# Editing a minibinder against a zinc ribbon domain-containing protein

Our target is a zinc ribbon domain-containing protein.

Target sequence: MIHIKETEIIPLLKEAQTEYSQKITEGDPKDVEMAERIEEALTQAMDIVYDYQSMADEHKRMVEKYETEAPVIKRGMDFYCCPACGKRTSRNHTHCHWCGKKLGW

Starting binder sequence: NEIDLKSISPKEFLRLIVEGLIDALESKPFKGLTIDRAISVAAALVVAHYKVTEKRLPTPEEIEEIFREVEESFEEYLEEVERRRQ

Predicted starting complex, target first:
Amino acid sequence: MIHIKETEIIPLLKEAQTEYSQKITEGDPKDVEMAERIEEALTQAMDIVYDYQSMADEHKRMVEKYETEAPVIKRGMDFYCCPACGKRTSRNHTHCHWCGKKLGW
Amino acid sequence: NEIDLKSISPKEFLRLIVEGLIDALESKPFKGLTIDRAISVAAALVVAHYKVTEKRLPTPEEIEEIFREVEESFEEYLEEVERRRQ
Repeated sequence: MIHIKETEIIPLLKEAQTEYSQKITEGDPKDVEMAERIEEALTQAMDIVYDYQSMADEHKRMVEKYETEAPVIKRGMDFYCCPACGKRTSRNHTHCHWCGKKLGW
Repeated sequence: NEIDLKSISPKEFLRLIVEGLIDALESKPFKGLTIDRAISVAAALVVAHYKVTEKRLPTPEEIEEIFREVEESFEEYLEEVERRRQ
């Protein structure tokens, strides 16, 4: 999948769909069939973009949790907590055994 | 790393879209993605890009040409897939 800015593509697809919807309602009969075809195509495109965004967000969340380290939170002498889930961690773990967050010691 | 819609040519954009949708068709993370649906998605993206670069929507004749070009691009891919099965 190509990388397009998410904030640019959805608004553009919605704007185009709105204009074609107006052509279906108010337009020349010869143009209506193609306007309906492209309006449906725009709906399908937005559905795919939303699915892609959902998958990319989940992947980013998993990468950030498992691969990107964050410093543990010190709450006392020899008492450290995971910065992501807040539960107590162990110094001999590179990742929180509760949620999988990579720990920075 | 992101594509700037204002600077990419229509031919290059279509090529990248088709390649991305073919990867999606083969990789199976998009259940329910069919070739017909991929053609529709590609055409819609080309129309959106056209509006960005030309600052107007394509005419009905231009939309017909867009669908034809998209279908031809996927046809080349489909022929390659068929050859791999033989």

Every structure and every change in binding we discuss comes from computation, and none has been measured.

## Step 1: P to Y at position 58

This edit, in a loop of the binder, makes a poorer predicted binder than the start. It trades a rigid proline for a large aromatic residue, but neither design settles into a reliable pose on the target, so we have no contacts to explain the drop. The starting design remains the current lead.

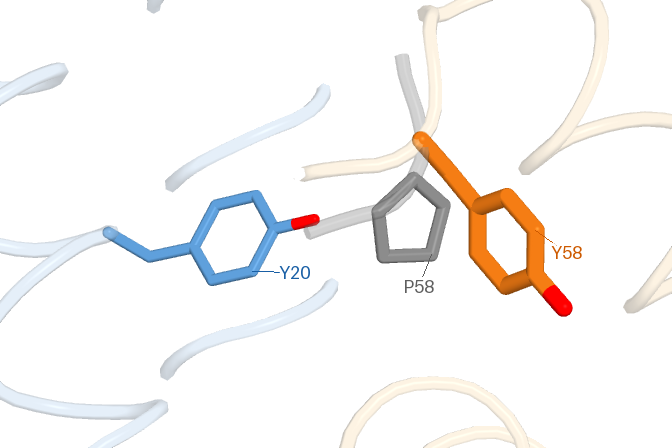
P to Y at binder position 58 near target Y20, with the old side chain gray, the new one orange and target residues blue, as in all the close-ups. Throughout, dashed lines are the polar contacts of just the one model drawn; only those that persist from model to model count as bonds in the text.

## Step 2: L to I at position 5, R to F at position 37

The pair is predicted to be deleterious, and we drop it. One edit moves a side-chain branch in the binder's opening loop, while the other replaces a charge with a ring in its second helix. The pose stays uncertain, and we cannot separate their effects.

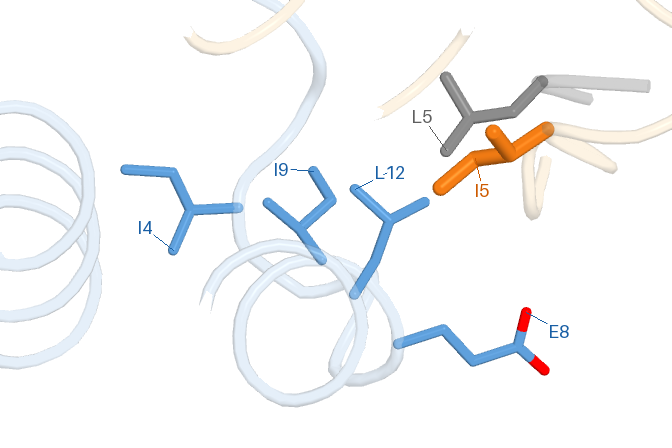
L to I at binder position 5, with target I4, E8, I9 and L12.

## Step 3: I to Q at position 3, R to S at position 37, P to V at position 58

Together these come out behind in the prediction. The binder's opening loop becomes more polar, its second helix loses a charge, and a later loop loses its proline. Without a trustworthy pose the cause is unclear, and the current lead stands.

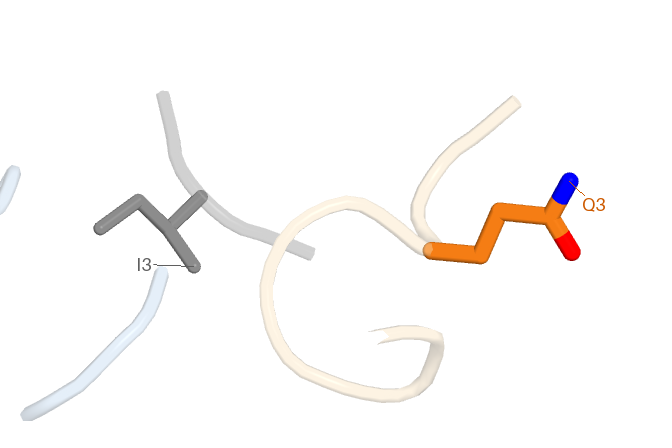
I to Q at binder position 3, with the old binder overlaid on the new pose and no target residue near enough to show.

## Step 4: E to L at position 2, P to S at position 58

This variant is inferior by the score and is set aside. Both edits fall in binder loops, removing an acid and a proline, and again the model cannot place the binder with confidence.

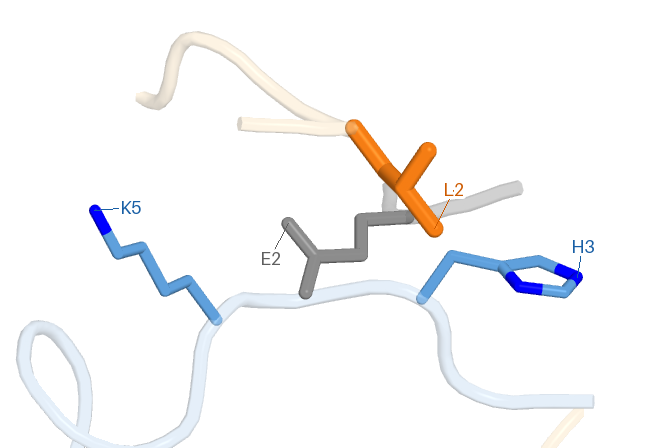
E to L at binder position 2, with target H3 and K5.

## Step 5: I to L at position 17, S to N at position 40

We get a far better predicted binder, which becomes the current lead. We also get a confident pose at last. N40, in the binder's second helix, rests against target A41 and Q44 and hydrogen-bonds to Q44. L17, in the first helix, only brushes target I2. Asparagine reaches farther than serine and can both donate and accept hydrogen bonds, so it plausibly matters more, although the edits arrive together.

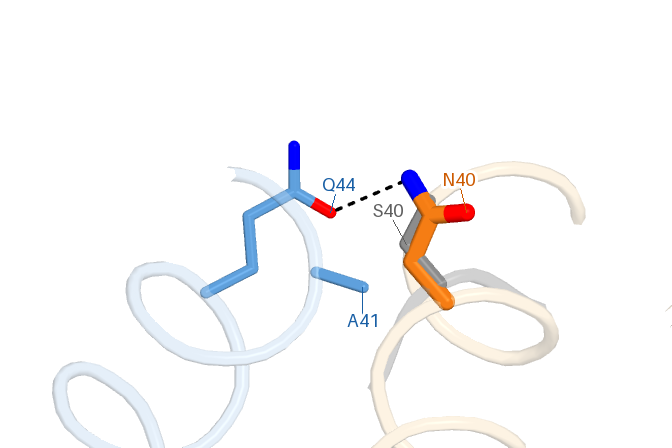
S to N at binder position 40, with target A41 and Q44.

## Step 6: P to A at position 29, V to I at position 41, E to R at position 64

The combination is predicted to be beneficial, and we carry all three edits forward. In the binder's second helix, I41 keeps valine's contacts with target Q44 and A45 and also reaches I48. In the third helix, R64 still lies against target M34 and adds a hydrogen bond to the backbone of K30. The loop residue A29 makes less contact with target M55 than proline did.

Elsewhere, binder L33 now meets target I48, and binder L45 meets target L13. Fuller hydrophobic packing may explain the gain, but no single edit can claim it.

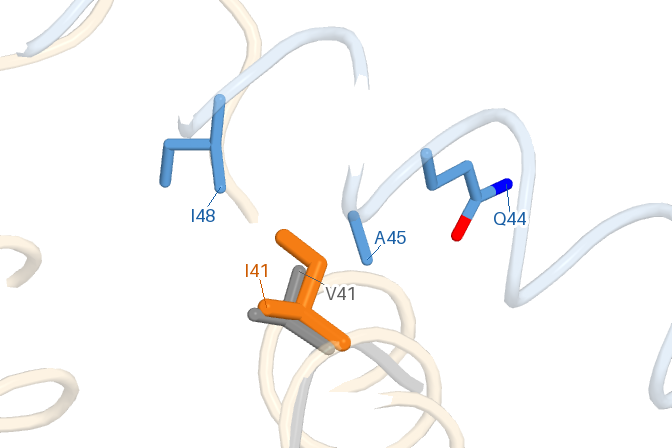
V to I at binder position 41, with target Q44, A45 and I48.

## Step 7: E to L at position 2, A to W at position 44, R to Q at position 64

This design is expected to be a much weaker binder, and we discard it. The confident pose disappears. In the current lead, binder E2 touches target K5, binder R64 contacts target K30 and M34, and binder A44 sits against target A41 and L42. Tryptophan may simply not fit in that helix-to-helix contact, though the other edits could contribute.

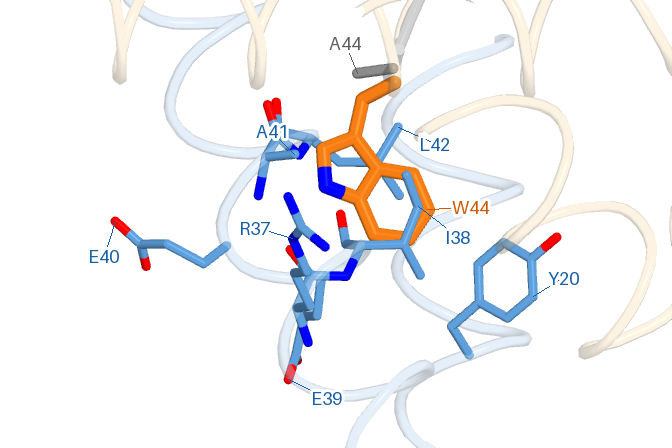
A to W at binder position 44, overlaid on the earlier design's pose, with target Y20 and R37 through L42.

## Step 8: F to H at position 30

The prediction is essentially unchanged, so we keep phenylalanine. In this binder loop, histidine covers the same target residues: I48, D51, Y52 and M55. A flat, more polar ring seems to serve equally well on this mixed surface. Binder R64 loses its hydrogen bond to target K30, with no evident net cost.

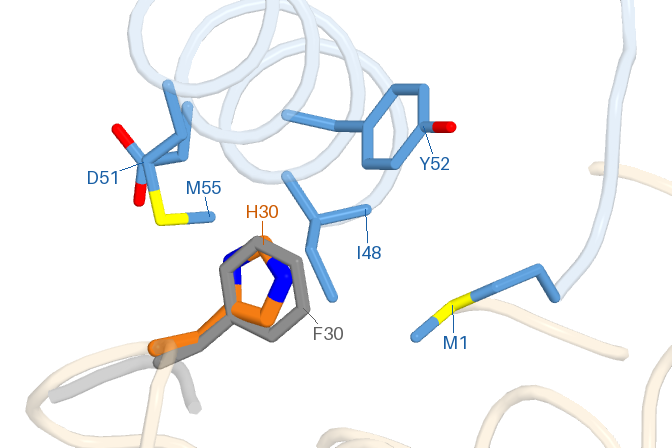
F to H at binder position 30, with target M1, I48, D51, Y52 and M55.

## Step 9: R to S at position 37, R to A at position 64

By the score, this pair is inferior, and the current lead stays. Binder position 37 only grazes target Q44 with either residue. A64 gives up the hydrogen bond to target K30 and most of the contact with M34. Since that bond seemed dispensable in step 8, lost packing or the removal of positive charge is a likelier cause.

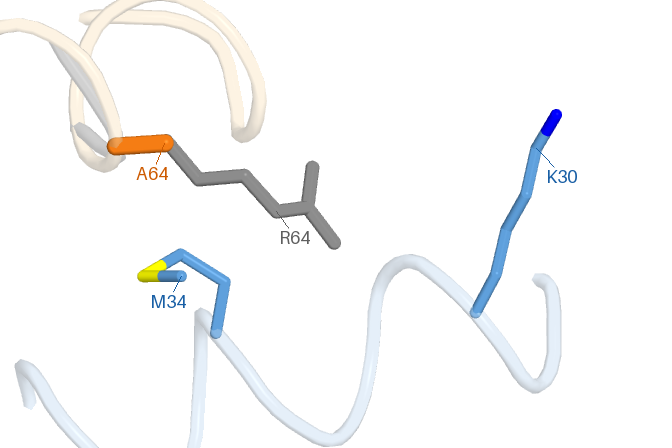
R to A at binder position 64, with target K30 and M34.

## Step 10: L to I at position 17, I to L at position 63

These swaps are predicted to be neutral and are not kept. Binder position 17 still contacts target I2, and position 63, in the third helix, still contacts target Y20, M34 and I38. Binder R64 gains a salt bridge to target D31, while binder K51 loses one to target E15 and binder L45 leaves target L13. Isoleucine's harmless return at 17 hints that N40 drove step 5.

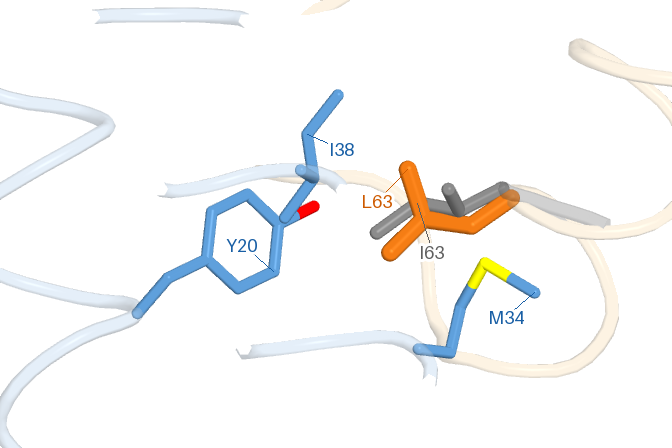
I to L at binder position 63, with target Y20, M34 and I38.

## Step 11: F to W at position 13, A to S at position 48, K to R at position 51

The trio falls far behind in the prediction, and we leave it. Yet the contacts change little. Binder W13, in the first helix, still meets target I4. In the second helix, R51 keeps lysine's salt bridges to target E15 and E19 and adds contact with A16. S48, like alanine, lightly touches target L12 and L13. A hydroxyl among leucines could be costly, but the contacts do not explain so large a drop.

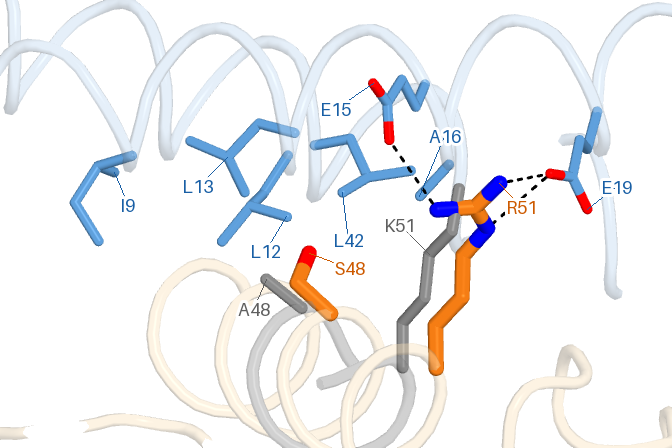
K to R at binder position 51 and A to S at position 48, with target I9, L12, L13, E15, A16, E19 and L42.

## Step 12: A to Y at position 44, R to W at position 64

The result is a far poorer predicted binder, so the current lead holds. With no reliable pose, we cannot follow what becomes of the contacts from binder A44 to target A41 and L42, or from binder R64 to target K30 and M34. As in step 7, a large ring at 44 is the natural suspect, but position 64 changes both times too.

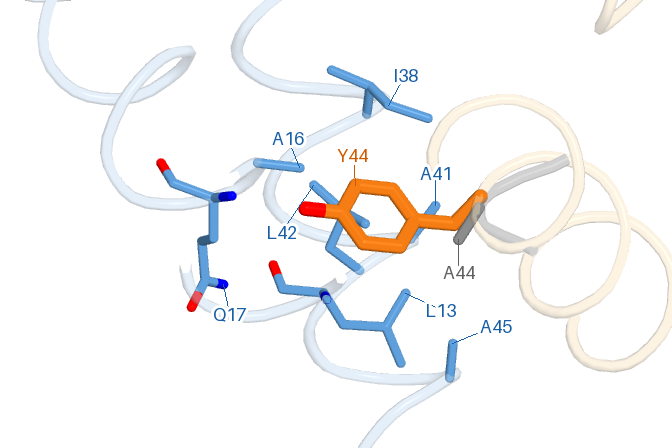
A to Y at binder position 44, overlaid on the earlier design's pose, with target L13, A16, Q17, I38, A41, L42 and A45.

## Step 13: K to Y at position 51, F to L at position 67

These edits are predicted to be strongly deleterious, and neither is kept. The binder can no longer be placed confidently. Tyrosine cannot form the salt bridges that binder K51 makes with target E15 and E19. Leucine offers less surface than binder F67, which lies across target M34, R37 and I38 from the third helix. Either loss could matter.

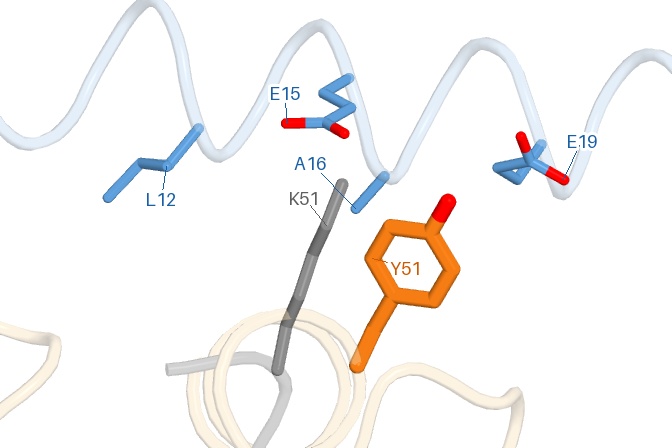
K to Y at binder position 51, with target L12, E15, A16 and E19.

## Step 14: L to M at position 17, F to I at position 30

We expect a much weaker binder from this pair, and the current lead is unchanged. Binder position 17 shifts from target I2 to I4. I30 holds on to target I48 but loses D51, Y52 and M55, while binder L33 and L45 slip off target I48 and L13. Histidine preserved the coverage at 30, so the missing ring is a plausible cause, though M17 may share the blame.

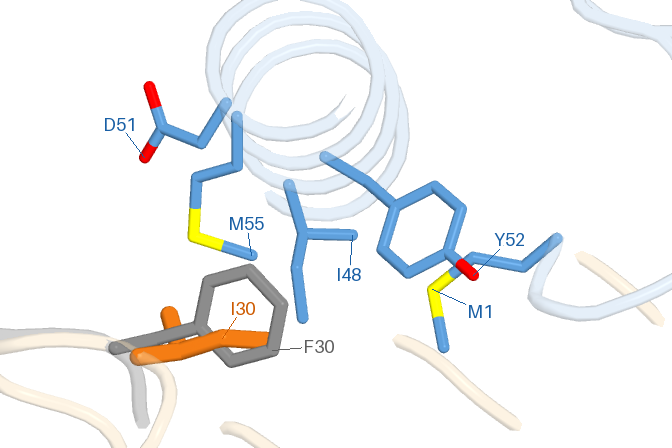
F to I at binder position 30, with target M1, I48, D51, Y52 and M55.

## Step 15: L to F at position 57

This single edit is superior by the score and gives us a new current lead. From a binder loop, F57 keeps leucine's contacts with target A16, E19 and Y20 and extends to E15. The broader ring probably covers this helical face better. Nearby, binder V47, K51 and P60 gain packing against target Y20, L12 and K23, respectively. The gain comes even though binder K51 loses its salt bridge to target E19 and binder R64 its hydrogen bond to target K30.

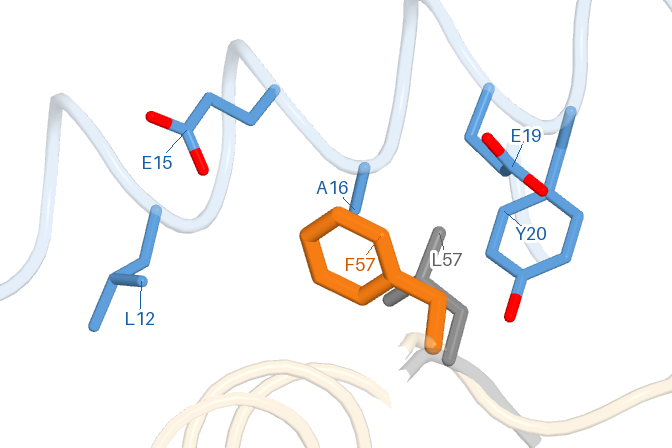
L to F at binder position 57, with target L12, E15, A16, E19 and Y20.

## Step 16: F to A at position 57

Alanine comes out far behind in the prediction, so F57 stays. It only skims target E19 and Y20, and the packing just gained by binder V47, K51 and P60 disappears. K51 recovers its salt bridge to target E19 and leans on E15 and A16, but that does not compensate. The order here, phenylalanine over leucine and leucine apparently over alanine, suggests that covered surface is what counts.

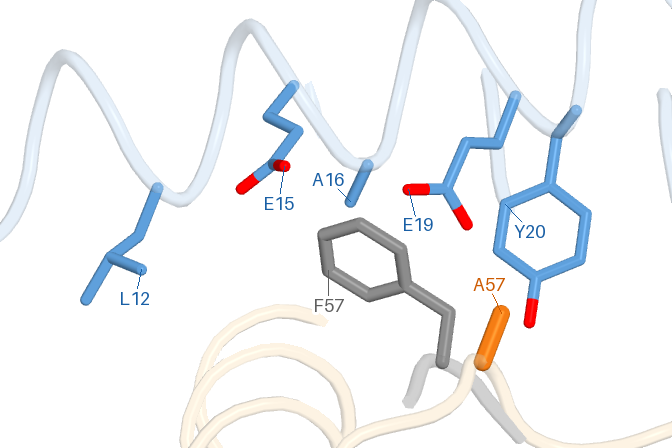
F to A at binder position 57, with target L12, E15, A16, E19 and Y20.

## Step 17: G to M at position 20

Predicted binding stays about level, and we retain glycine. In the binder's first helix, glycine is in only slight contact with target M1 and I2. Methionine settles against M1, and binder I3 picks up target I4. Extra contact at a possibly mobile chain end may be worth little.

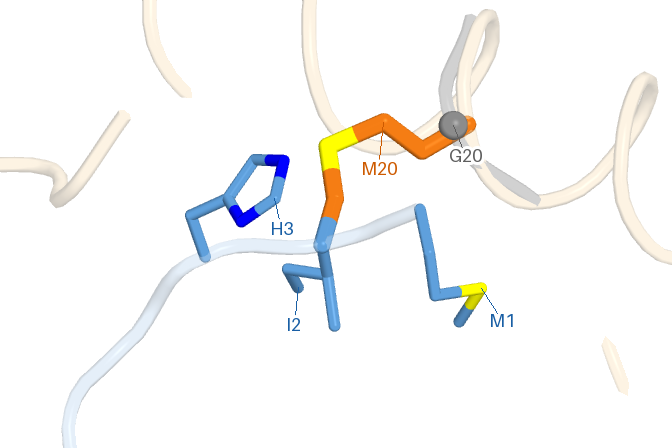
G to M at binder position 20, with target M1, I2 and H3.

## Step 18: R to W at position 64

On its own, this edit is predicted to be neutral, and arginine stays. Tryptophan spreads from target M34 onto E33 and R37, and binder N40 gains a hydrogen bond to target R37. However, binder V47 loses target Y20 and I38, and binder P60 loses target K23, so the changes may cancel. This tolerance points toward Y44 as the problem in step 12, although the current lead has changed since then.

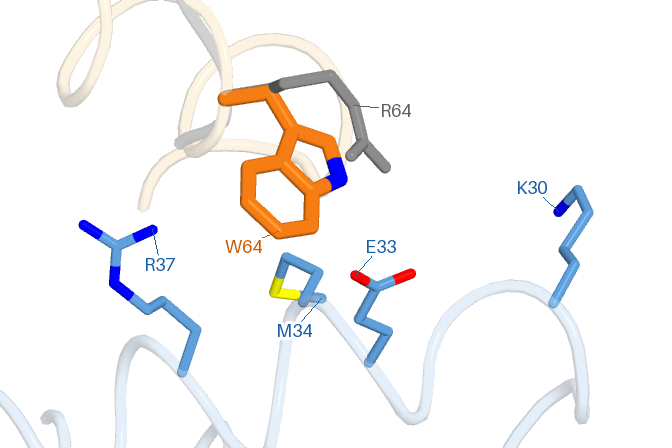
R to W at binder position 64, with target K30, E33, M34 and R37.

## Step 19: L to K at position 45

Lysine makes a poorer predicted binder and is not adopted. From the binder's second helix, leucine nestles against target I9 and L13, whereas lysine leaves them and only grazes target V49. A charge probably suits this hydrophobic patch badly. Binder D4 also comes close to the like-charged target E8, binder E2 loses its salt bridge to target K5, and binder V52 leaves target L12.

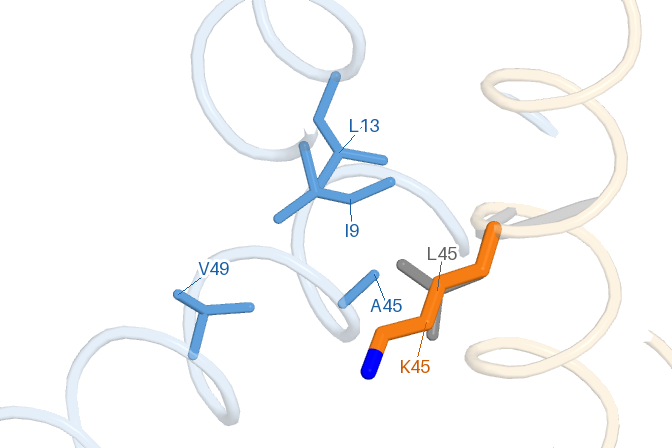
L to K at binder position 45, with target I9, L13, A45 and V49.

## The final design

The best design overall is the one from step 15. It carries L17, A29, N40, I41, F57 and R64, has a confident pose, and is a far better predicted binder than the start.

Final sequence: NEIDLKSISPKEFLRLLVEGLIDALESKAFKGLTIDRAINIAAALVVAHYKVTEKRFPTPEEIREIFREVEESFEEYLEEVERRRQ

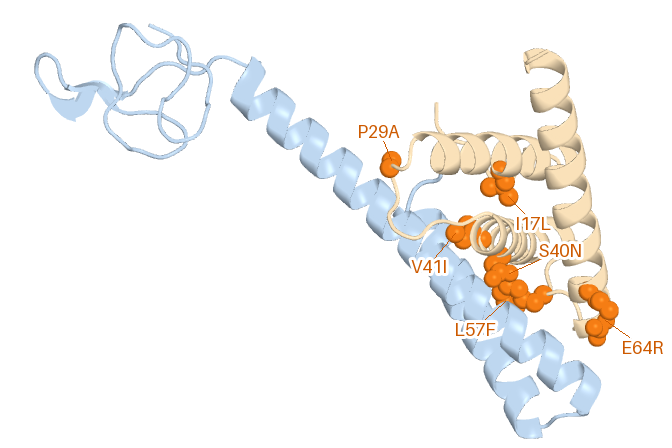
The whole final complex, with the target pale blue, the binder pale orange and side chains that differ from the start as orange spheres.

## What this target wants

The predictions favor broad packing across the target's helices. The clearest evidence comes from single edits: binder position 57 does best with a large ring over target E15, A16, E19 and Y20, and position 45 prefers a hydrophobic side chain against target I9 and L13. Position 30 accepts phenylalanine or histidine over target I48, D51, Y52 and M55.

Less certainly, because they come from combined edits, the predictions favor asparagine at binder position 40 to hydrogen-bond with target Q44, isoleucine at 41 to reach target I48, and a small alanine at 44 against target A41 and L42. They also support keeping a positive charge at 51 near target E15, isoleucine or leucine at 63 against target Y20, M34 and I38, and phenylalanine at 67 across target M34, R37 and I38. Position 64 takes either arginine or tryptophan against target M34.

The edits to avoid, by these predictions, are shrinking position 57, putting lysine at 45 and, probably, crowding 44 or removing the ring at 30. Extra contacts alone, as at binder positions 20 and 64, need not improve predicted binding.